Designing a minibinder against a Nocardia tautomerase-like protein

The surface this binder covers is mostly helical, with some loop alongside, and it mixes hydrophobic side chains with acidic and basic ones. It belongs to a tautomerase cis-CaaD-like domain-containing protein from Nocardia.

The target sequence is: MPLWHIYHPADTYSDQDKQDFARDITALYTKFGLPDFYVVVLFREIDESSIYVAGRPARDTVRIVVEHLARHLDDPDMRRRSTQALNAIMEPYTGGRGLHWEFHTYESPRDLWMIAGQFPPDAGSEAEQAWARAGKPLPLSP

The starting minibinder, 65 residues long, is: NRLSLENRRIIGTFPISDLEERGLISPELAEELRSALEDDEQAERFAAAYDEAATIEEAIERFLA

The predicted pose of the binder on its target:
Amino acid sequence: MPLWHIYHPADTYSDQDKQDFARDITALYTKFGLPDFYVVVLFREIDESSIYVAGRPARDTVRIVVEHLARHLDDPDMRRRSTQALNAIMEPYTGGRGLHWEFHTYESPRDLWMIAGQFPPDAGSEAEQAWARAGKPLPLSP
Amino acid sequence: NRLSLENRRIIGTFPISDLEERGLISPELAEELRSALEDDEQAERFAAAYDEAATIEEAIERFLA
Repeated sequence: MPLWHIYHPADTYSDQDKQDFARDITALYTKFGLPDFYVVVLFREIDESSIYVAGRPARDTVRIVVEHLARHLDDPDMRRRSTQALNAIMEPYTGGRGLHWEFHTYESPRDLWMIAGQFPPDAGSEAEQAWARAGKPLPLSP
Repeated sequence: NRLSLENRRIIGTFPISDLEERGLISPELAEELRSALEDDEQAERFAAAYDEAATIEEAIERFLA
């Protein structure tokens, strides 16, 4: 389910940058055993006349929105560590290039998520591991 | 496109703490791993294990081997 919206001006990221950035994002989740096709990254080019920060036109600005499934643990320290890991993935493509940037994450309930017409298998289940090995959704028994 | 050692240290710290919180590794092992990540040579070794492993659990196994 990880869904990334990367809003950026024209000429910010080359095709190679997008490939590298999307690969780095995907690896973060597959280390937790998630199927790689759960991860969707959308590069959204925004005309520079349409980006405002502090009420002023803003060039060289990247805004990222990340959606995750709701976590079962409600620990502020763990939430901050997760956010720092996301920051570390983004930084080489944003602040490390001298861009102004900001991101935030929000969460969605798991029971509001379907992929390829199916509710996905339970996290960490044998069925989810089979999906990860196949690299695609597989038919599930109800 | 290779992440810096500092960024890889940060990325590794979250999964270690997550495994500890979920009871999948002992608090003693989690602290040992986090402390190892503060040493540059050990952080380099962990980063190599992390890059080669399919999951964080495998990365830890490779690092401790």

Every complex here is a computed structure, and every effect on binding is estimated from those models rather than measured. Each round makes one or two replacements in the parent sequence, meaning the best binder design so far.

1. What happens with L3F and I56V, when the binder's loop residue Leu3 rests on target Pro92, and Ile56 in its fourth helix shares a backbone hydrogen bond with target Lys31? Predicted affinity rises sharply, and this becomes the parent sequence. Phe3 reaches target Asp24 and Ile89 as well as Pro92, binder Arg2 settles against target Asp24 and Tyr93, and Val56 keeps the backbone bond. The broader ring plausibly anchors the loop, though either replacement could contribute.

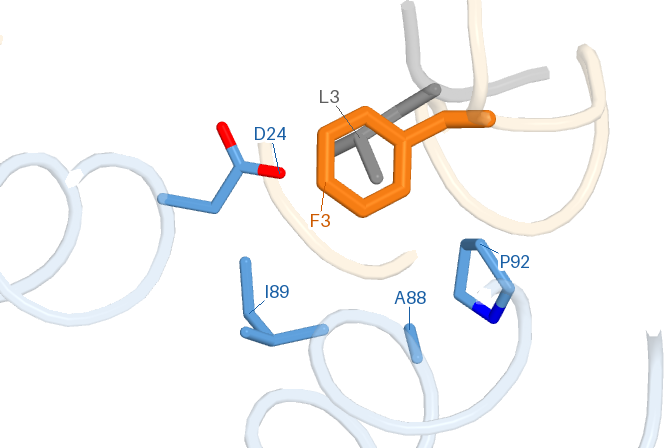
L3F beside target Asp24, Ala88, Ile89 and Pro92, with the old side chain gray, the new one orange and target residues blue. Throughout, dashed lines are the polar contacts of just the one model drawn; the text counts only contacts that most of the models share.

2. Ser17 in the binder's first helix lies against target Met78, while binder Glu57 only grazes target Lys31, so what do S17D and E57K do? Predicted binding is weaker, and the parent sequence stays. Asp17 forms a salt bridge with target Arg81, and Lys57 finds no lasting partner. Holding a charge against hydrophobic Met78 may cost more than the bridge returns, or the charge reversal at 57 may be responsible.

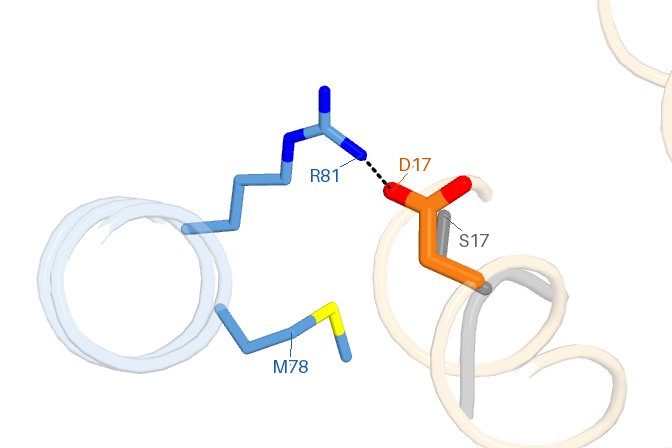
S17D with target Met78 and Arg81.

3. Binder Phe14, on the first helix, sits among target Phe32, Leu73, Met78, Arg81, Ser82 and Ala85, and binder Asp51 brushes target Lys31. How do F14V and D51N fare? The pair is predicted to be very damaging and is dropped. The model cannot place this binder reliably, so there are no new contacts to read. Valine is probably too short to fill the ring's space, and it suits a helix less well.

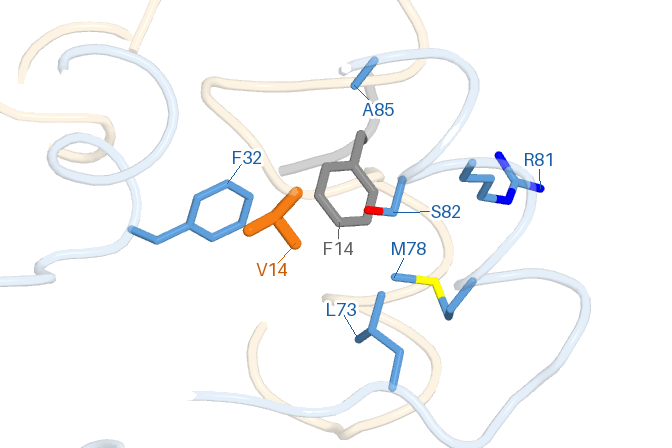
F14V laid onto the parent's pose, among target Phe32, Leu73, Met78, Arg81, Ser82 and Ala85.

4. What about A53S and V56Y, at two binder positions whose backbones hydrogen-bond to target Lys31? This variant is expected to be a much weaker binder and is set aside. Both bonds survive, and Tyr56 adds packing against target Lys31 and Phe32. The contacts do not explain the loss, although the bulky ring might strain the fit.

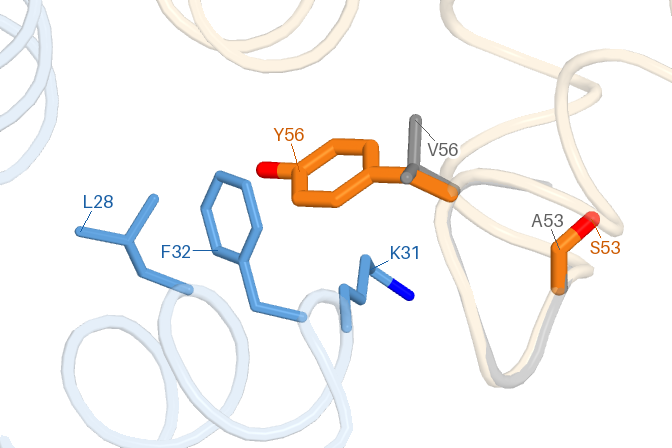
V56Y and A53S near target Leu28, Lys31 and Phe32.

5. Binder Arg2 makes a salt bridge to target Asp24 and a hydrogen bond to target Tyr93, while Phe14 fills its pocket beside target Phe32 and Met78. Where do R2I and F14L lead? Predicted affinity falls steeply, and neither is kept. Ile2 loses both polar links, and Leu14 no longer reaches target Leu73, Met78 or Arg81. Either loss could account for the result.

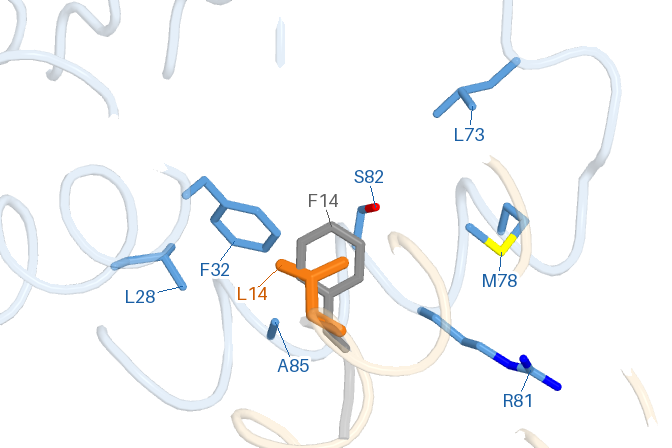
F14L amid target residues including Phe32, Leu73, Met78 and Arg81.

6. What should we expect from E21H, where Glu21 on the binder's first helix lies near target Asp75? Predicted binding is stronger, and His21 joins the parent sequence. It lies against target Asp75 and Met78, and binder Ser17 now touches target Arg81. This replacement comes alone, so it earns the credit. A mostly neutral ring likely relieves the repulsion between two acids while offering some surface for packing.

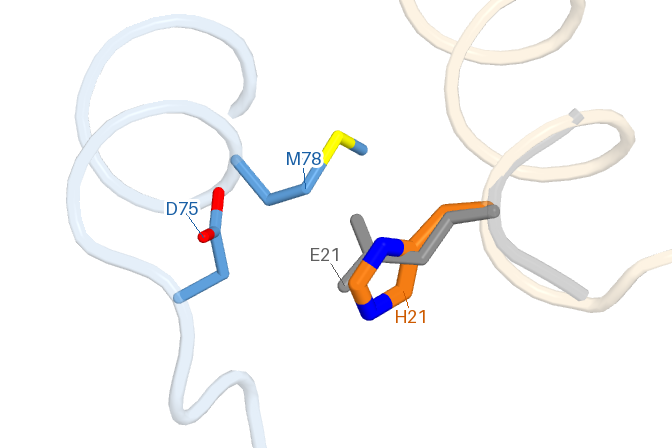
E21H with target Asp75 and Met78.

7. On the same binder helix, Thr13 has no consistent partner and Pro15 leans on target Phe32. What follows from T13V and P15H? Together they are predicted to be helpful, and both carry forward. His15 touches target Leu28, Lys31 and Phe32, while Val13 just skims target Arg81. The added contact may matter, but so may removing proline, which lacks the backbone hydrogen that a regular helix uses.

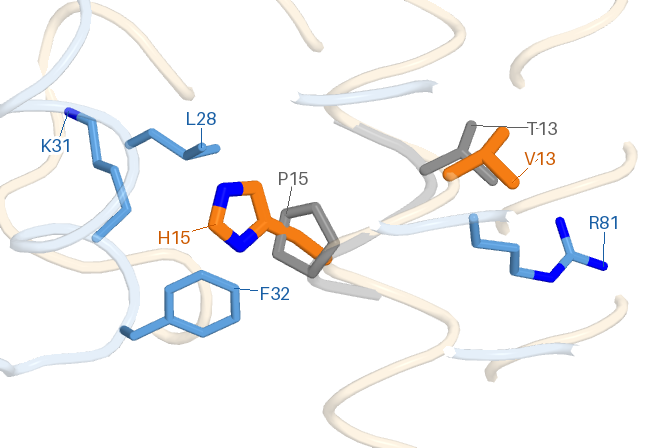
P15H and T13V with target Leu28, Lys31, Phe32 and Arg81.

8. How does the design respond to A54P, in a binder loop where Ala54 lightly brushes target Thr30 and Lys31? Predicted affinity is essentially unchanged, so the parent sequence keeps alanine. Pro54 makes the same faint contacts, and the loop presumably accommodates its rigidity. Binder His21 also slips off target Asp75 at no evident cost, suggesting that round 6 owed more to removing the charge than to that contact.

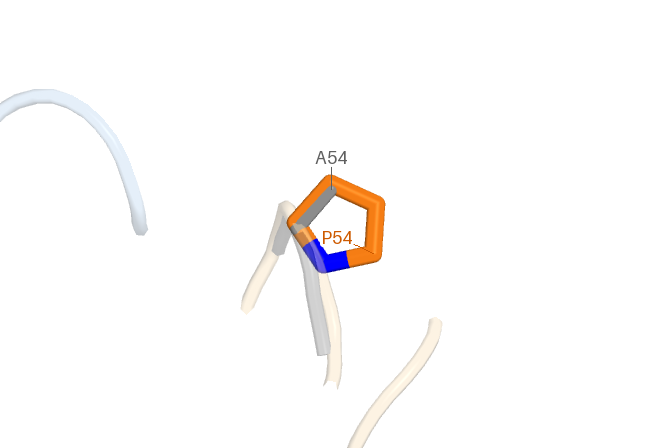
A54P, with no target residue near enough to be drawn.

9. Asn7, early in the binder's first helix, rests on target Ala88 and hydrogen-bonds to target Glu91. What does N7S do? It is predicted to be harmless but brings no gain, and Asn7 stays. Ser7 still meets Ala88 and gives up the hydrogen bond. That bond seems to be worth little, as is common where water can stand in as a partner.

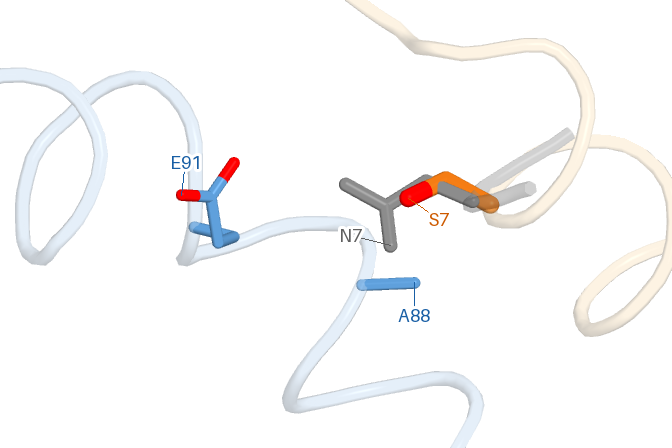
N7S with target Ala88 and Glu91.

10. And if N7P replaces that same asparagine, alongside T55S, where the binder's loop residue Thr55 grazes target Thr30 and Lys31? Predicted binding is far weaker, and the pair is discarded. Pro7 still touches target Ala88, and Ser55 stays faintly in contact with Lys31. Since serine at 7 also lacks the bond to target Glu91, the likelier cause is proline disturbing the helix, though T55S cannot be excluded.

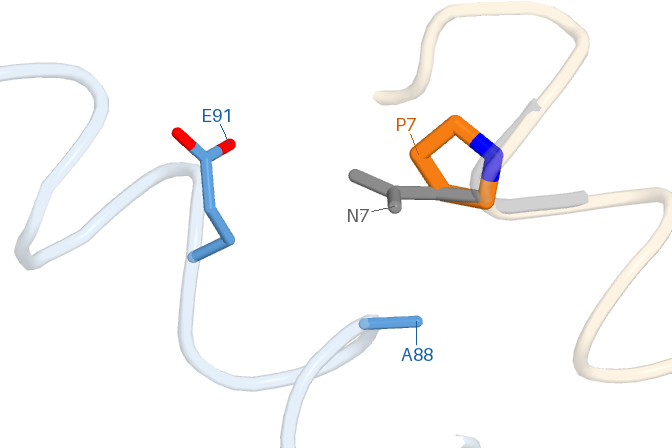
N7P with target Ala88 and Glu91.

11. Binder Ile11 lies on target Ala88 and Ile89, and binder His15 on target Leu28, Lys31 and Phe32. What comes of I11F with H15K? The combination is predicted to be very harmful and is left behind. Phe11 leaves Ala88 and reaches target Leu28, Phe32 and Ala85, Lys15 retains only Phe32, and binder Phe3 loses target Pro92. The larger ring may shift the helix, and a lysine near target Lys31 may add repulsion.

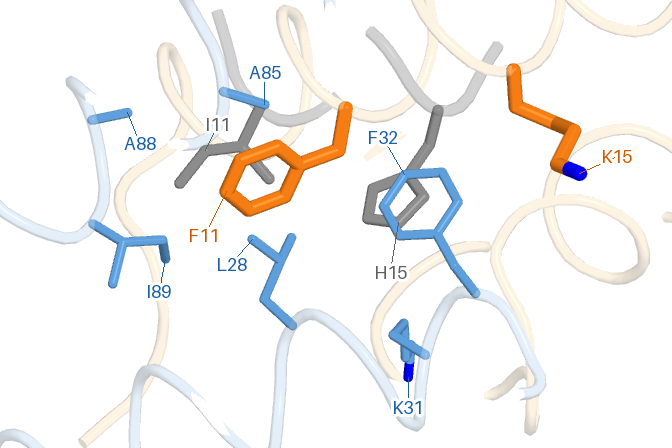
I11F and H15K with target Leu28, Lys31, Phe32, Ala85, Ala88 and Ile89.

12. What of F14Y and R22I, with binder Phe14 in its pocket and Arg22, farther along the helix, near the like charge of target Arg71? Predicted affinity falls a long way, and the parent sequence stands. The binder docks differently, with Tyr14 on target Arg71 and Leu73, and Ile22 on target Asp122, Gly124 and Ser125. One reading is that the largely hydrophobic pocket has neither room nor a partner for a hydroxyl.

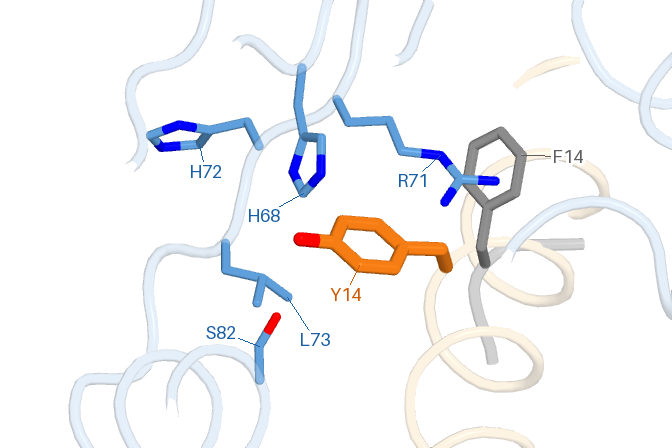
F14Y with the earlier binder laid onto the new pose, near target His68, Arg71, His72, Leu73 and Ser82.

13. Suppose F14Y comes instead with I11M, replacing the binder isoleucine that touches target Ala88 and Ile89: what then? This design is expected to be a far weaker binder and is not kept. No dependable docking arrangement emerges. Tyrosine at 14 is common to this round and the previous one, which deepens the suspicion about its hydroxyl, although neither round tests it alone.

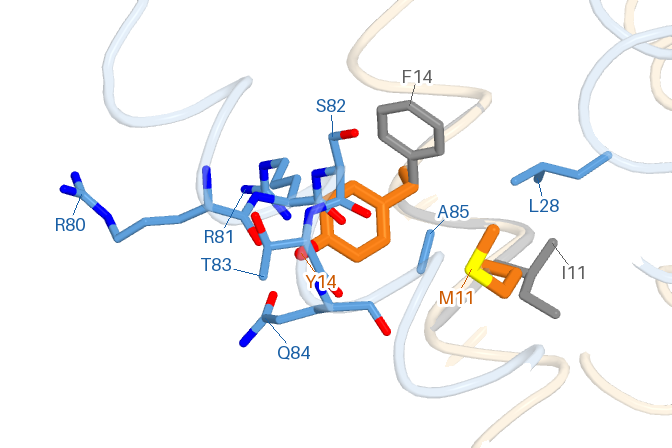
F14Y and I11M laid onto the parent's pose, near target residues including Leu28, Arg81, Ser82 and Ala85.

14. Binder His15 contacts target Leu28, Lys31 and Phe32, and Asp18, one helical turn along, also meets Phe32. How do H15S and D18M turn out? They are predicted to be advantageous, and both enter the parent sequence. Ser15 hardly touches Phe32, but Met18 spans target Phe32, Leu73 and Met78, and binder Leu19 and Val56 close in on Phe32. Methionine probably suits this oily patch better than an acid does, and the small serine may let its neighbours approach.

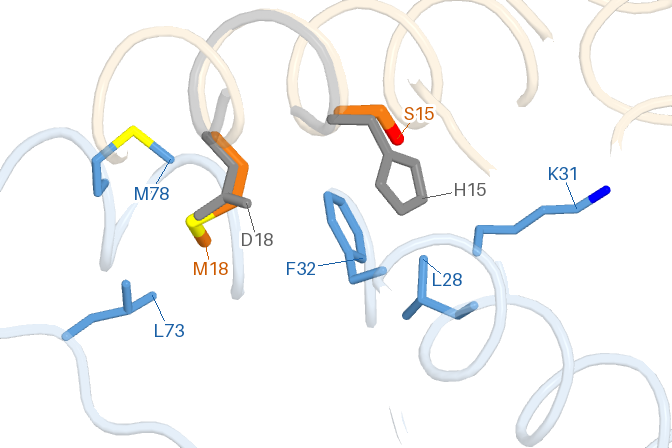
D18M and H15S with target Leu28, Lys31, Phe32, Leu73 and Met78.

15. What is the effect of S15L and R22L, given that binder Ser15 skims target Phe32 and binder Arg22 sits near target Arg71? Predicted binding is weaker, so neither is adopted. Leu15 presses on Phe32 and Leu22 removes the pairing of like charges, yet binder Val56 loses its packing on target Lys31. Bulk at 15 may now crowd the interface, but the contacts give no clear explanation.

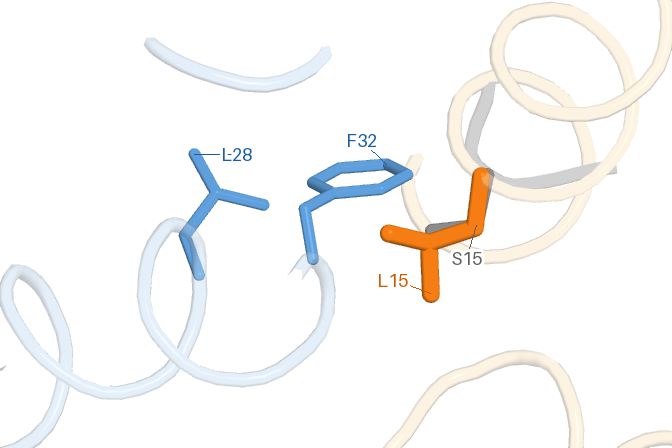
S15L with target Leu28 and Phe32.

16. Binder Val13 brushes target Arg81, and Phe14 is now surrounded by target Leu28, Phe32, Met78, Arg81, Ser82 and Ala85. What do V13I and F14R bring? Predicted affinity falls greatly, and the parent sequence is retained. Ile13 behaves much like valine, while Arg14 loses Leu28, Met78 and Ser82. A positive charge in a hydrophobic pocket, next to the target's own arginine, is the probable cause.

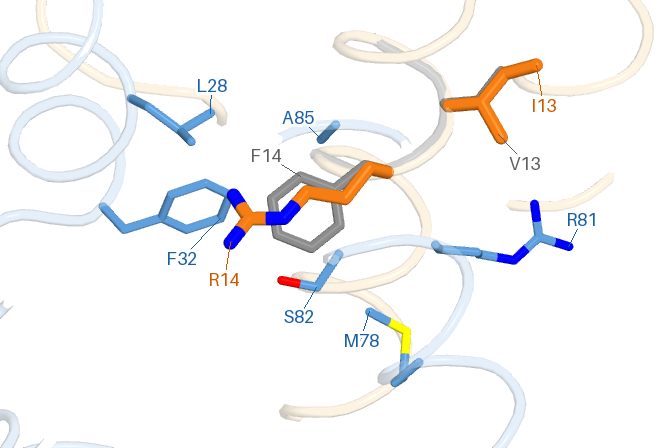
F14R and V13I with target Leu28, Phe32, Met78, Arg81, Ser82 and Ala85.

17. How about F3Y and I11W, where binder Phe3 covers target Asp24, Ile89 and Pro92, and binder Ile11 covers target Ala88 and Ile89? The pair is predicted to be harmful and goes no further. Tyr3 keeps its packing and adds hydrogen bonds to Asp24 and the backbone of Ile89. Trp11 trades Ala88 for target Leu28, which binder Phe14 loses. As in round 11, a large ring at 11 may disturb its neighbours, here perhaps outweighing the new bonds.

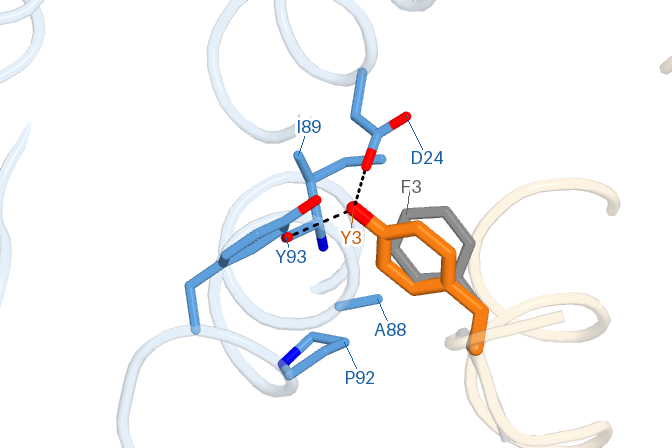
F3Y with target Asp24, Ala88, Ile89, Pro92 and Tyr93.

18. With binder Phe14 in its pocket and binder Val56 against target Lys31 and Phe32, what results from F14M and V56G? Predicted binding is much weaker, and both are rejected. Met14 misses target Met78 and Ser82, while Gly56 keeps the backbone bond but has no side chain to pack. Both positions lose hydrophobic surface and gain flexibility, so both may share the cost.

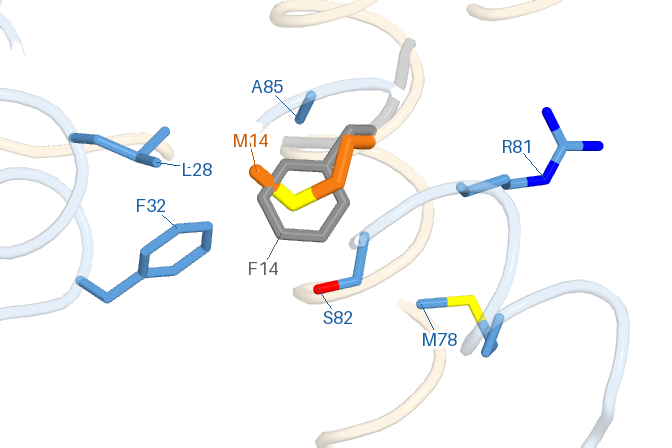
F14M with target Leu28, Phe32, Met78, Arg81, Ser82 and Ala85.

The best design overall comes from round 14. It differs from the start by L3F, T13V, P15S, D18M, E21H and I56V, and is expected to be a much stronger binder, with a confidently modelled interface.

Its sequence is: NRFSLENRRIIGVFSISMLEHRGLISPELAEELRSALEDDEQAERFAAAYDEAATVEEAIERFLA

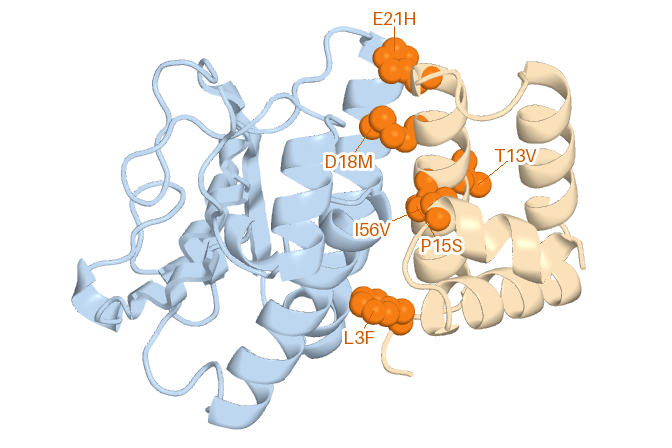
The whole final complex, with the target pale blue, the binder pale orange and the side chains that differ from the start as orange spheres.

So what does this target want from a binder? The predictions favor a helix with a closely fitted hydrophobic face, centred on phenylalanine at binder position 14, among target Leu28, Phe32, Met78 and Ala85. Every variant that changes it has far weaker predicted binding, although each carries a second replacement. Around it, the models favor isoleucine at 11 against target Ala88 and Ile89, methionine at 18 paired with a small residue at 15 near target Phe32, and histidine over glutamate at 21, beside target Asp75.

At the edges, the predictions favor an aromatic ring at binder position 3 over target Ile89 and Pro92, with binder Arg2 reaching target Asp20 and Asp24. Backbone hydrogen bonds from binder Tyr50, Ala53 and Val56 hold target Lys31, and a modest hydrophobic side chain appears to suit 56. The predictions argue against proline in the first helix, large rings at 11, tyrosine or glycine at 56, and charged side chains on the hydrophobic patch, even where the change adds a contact.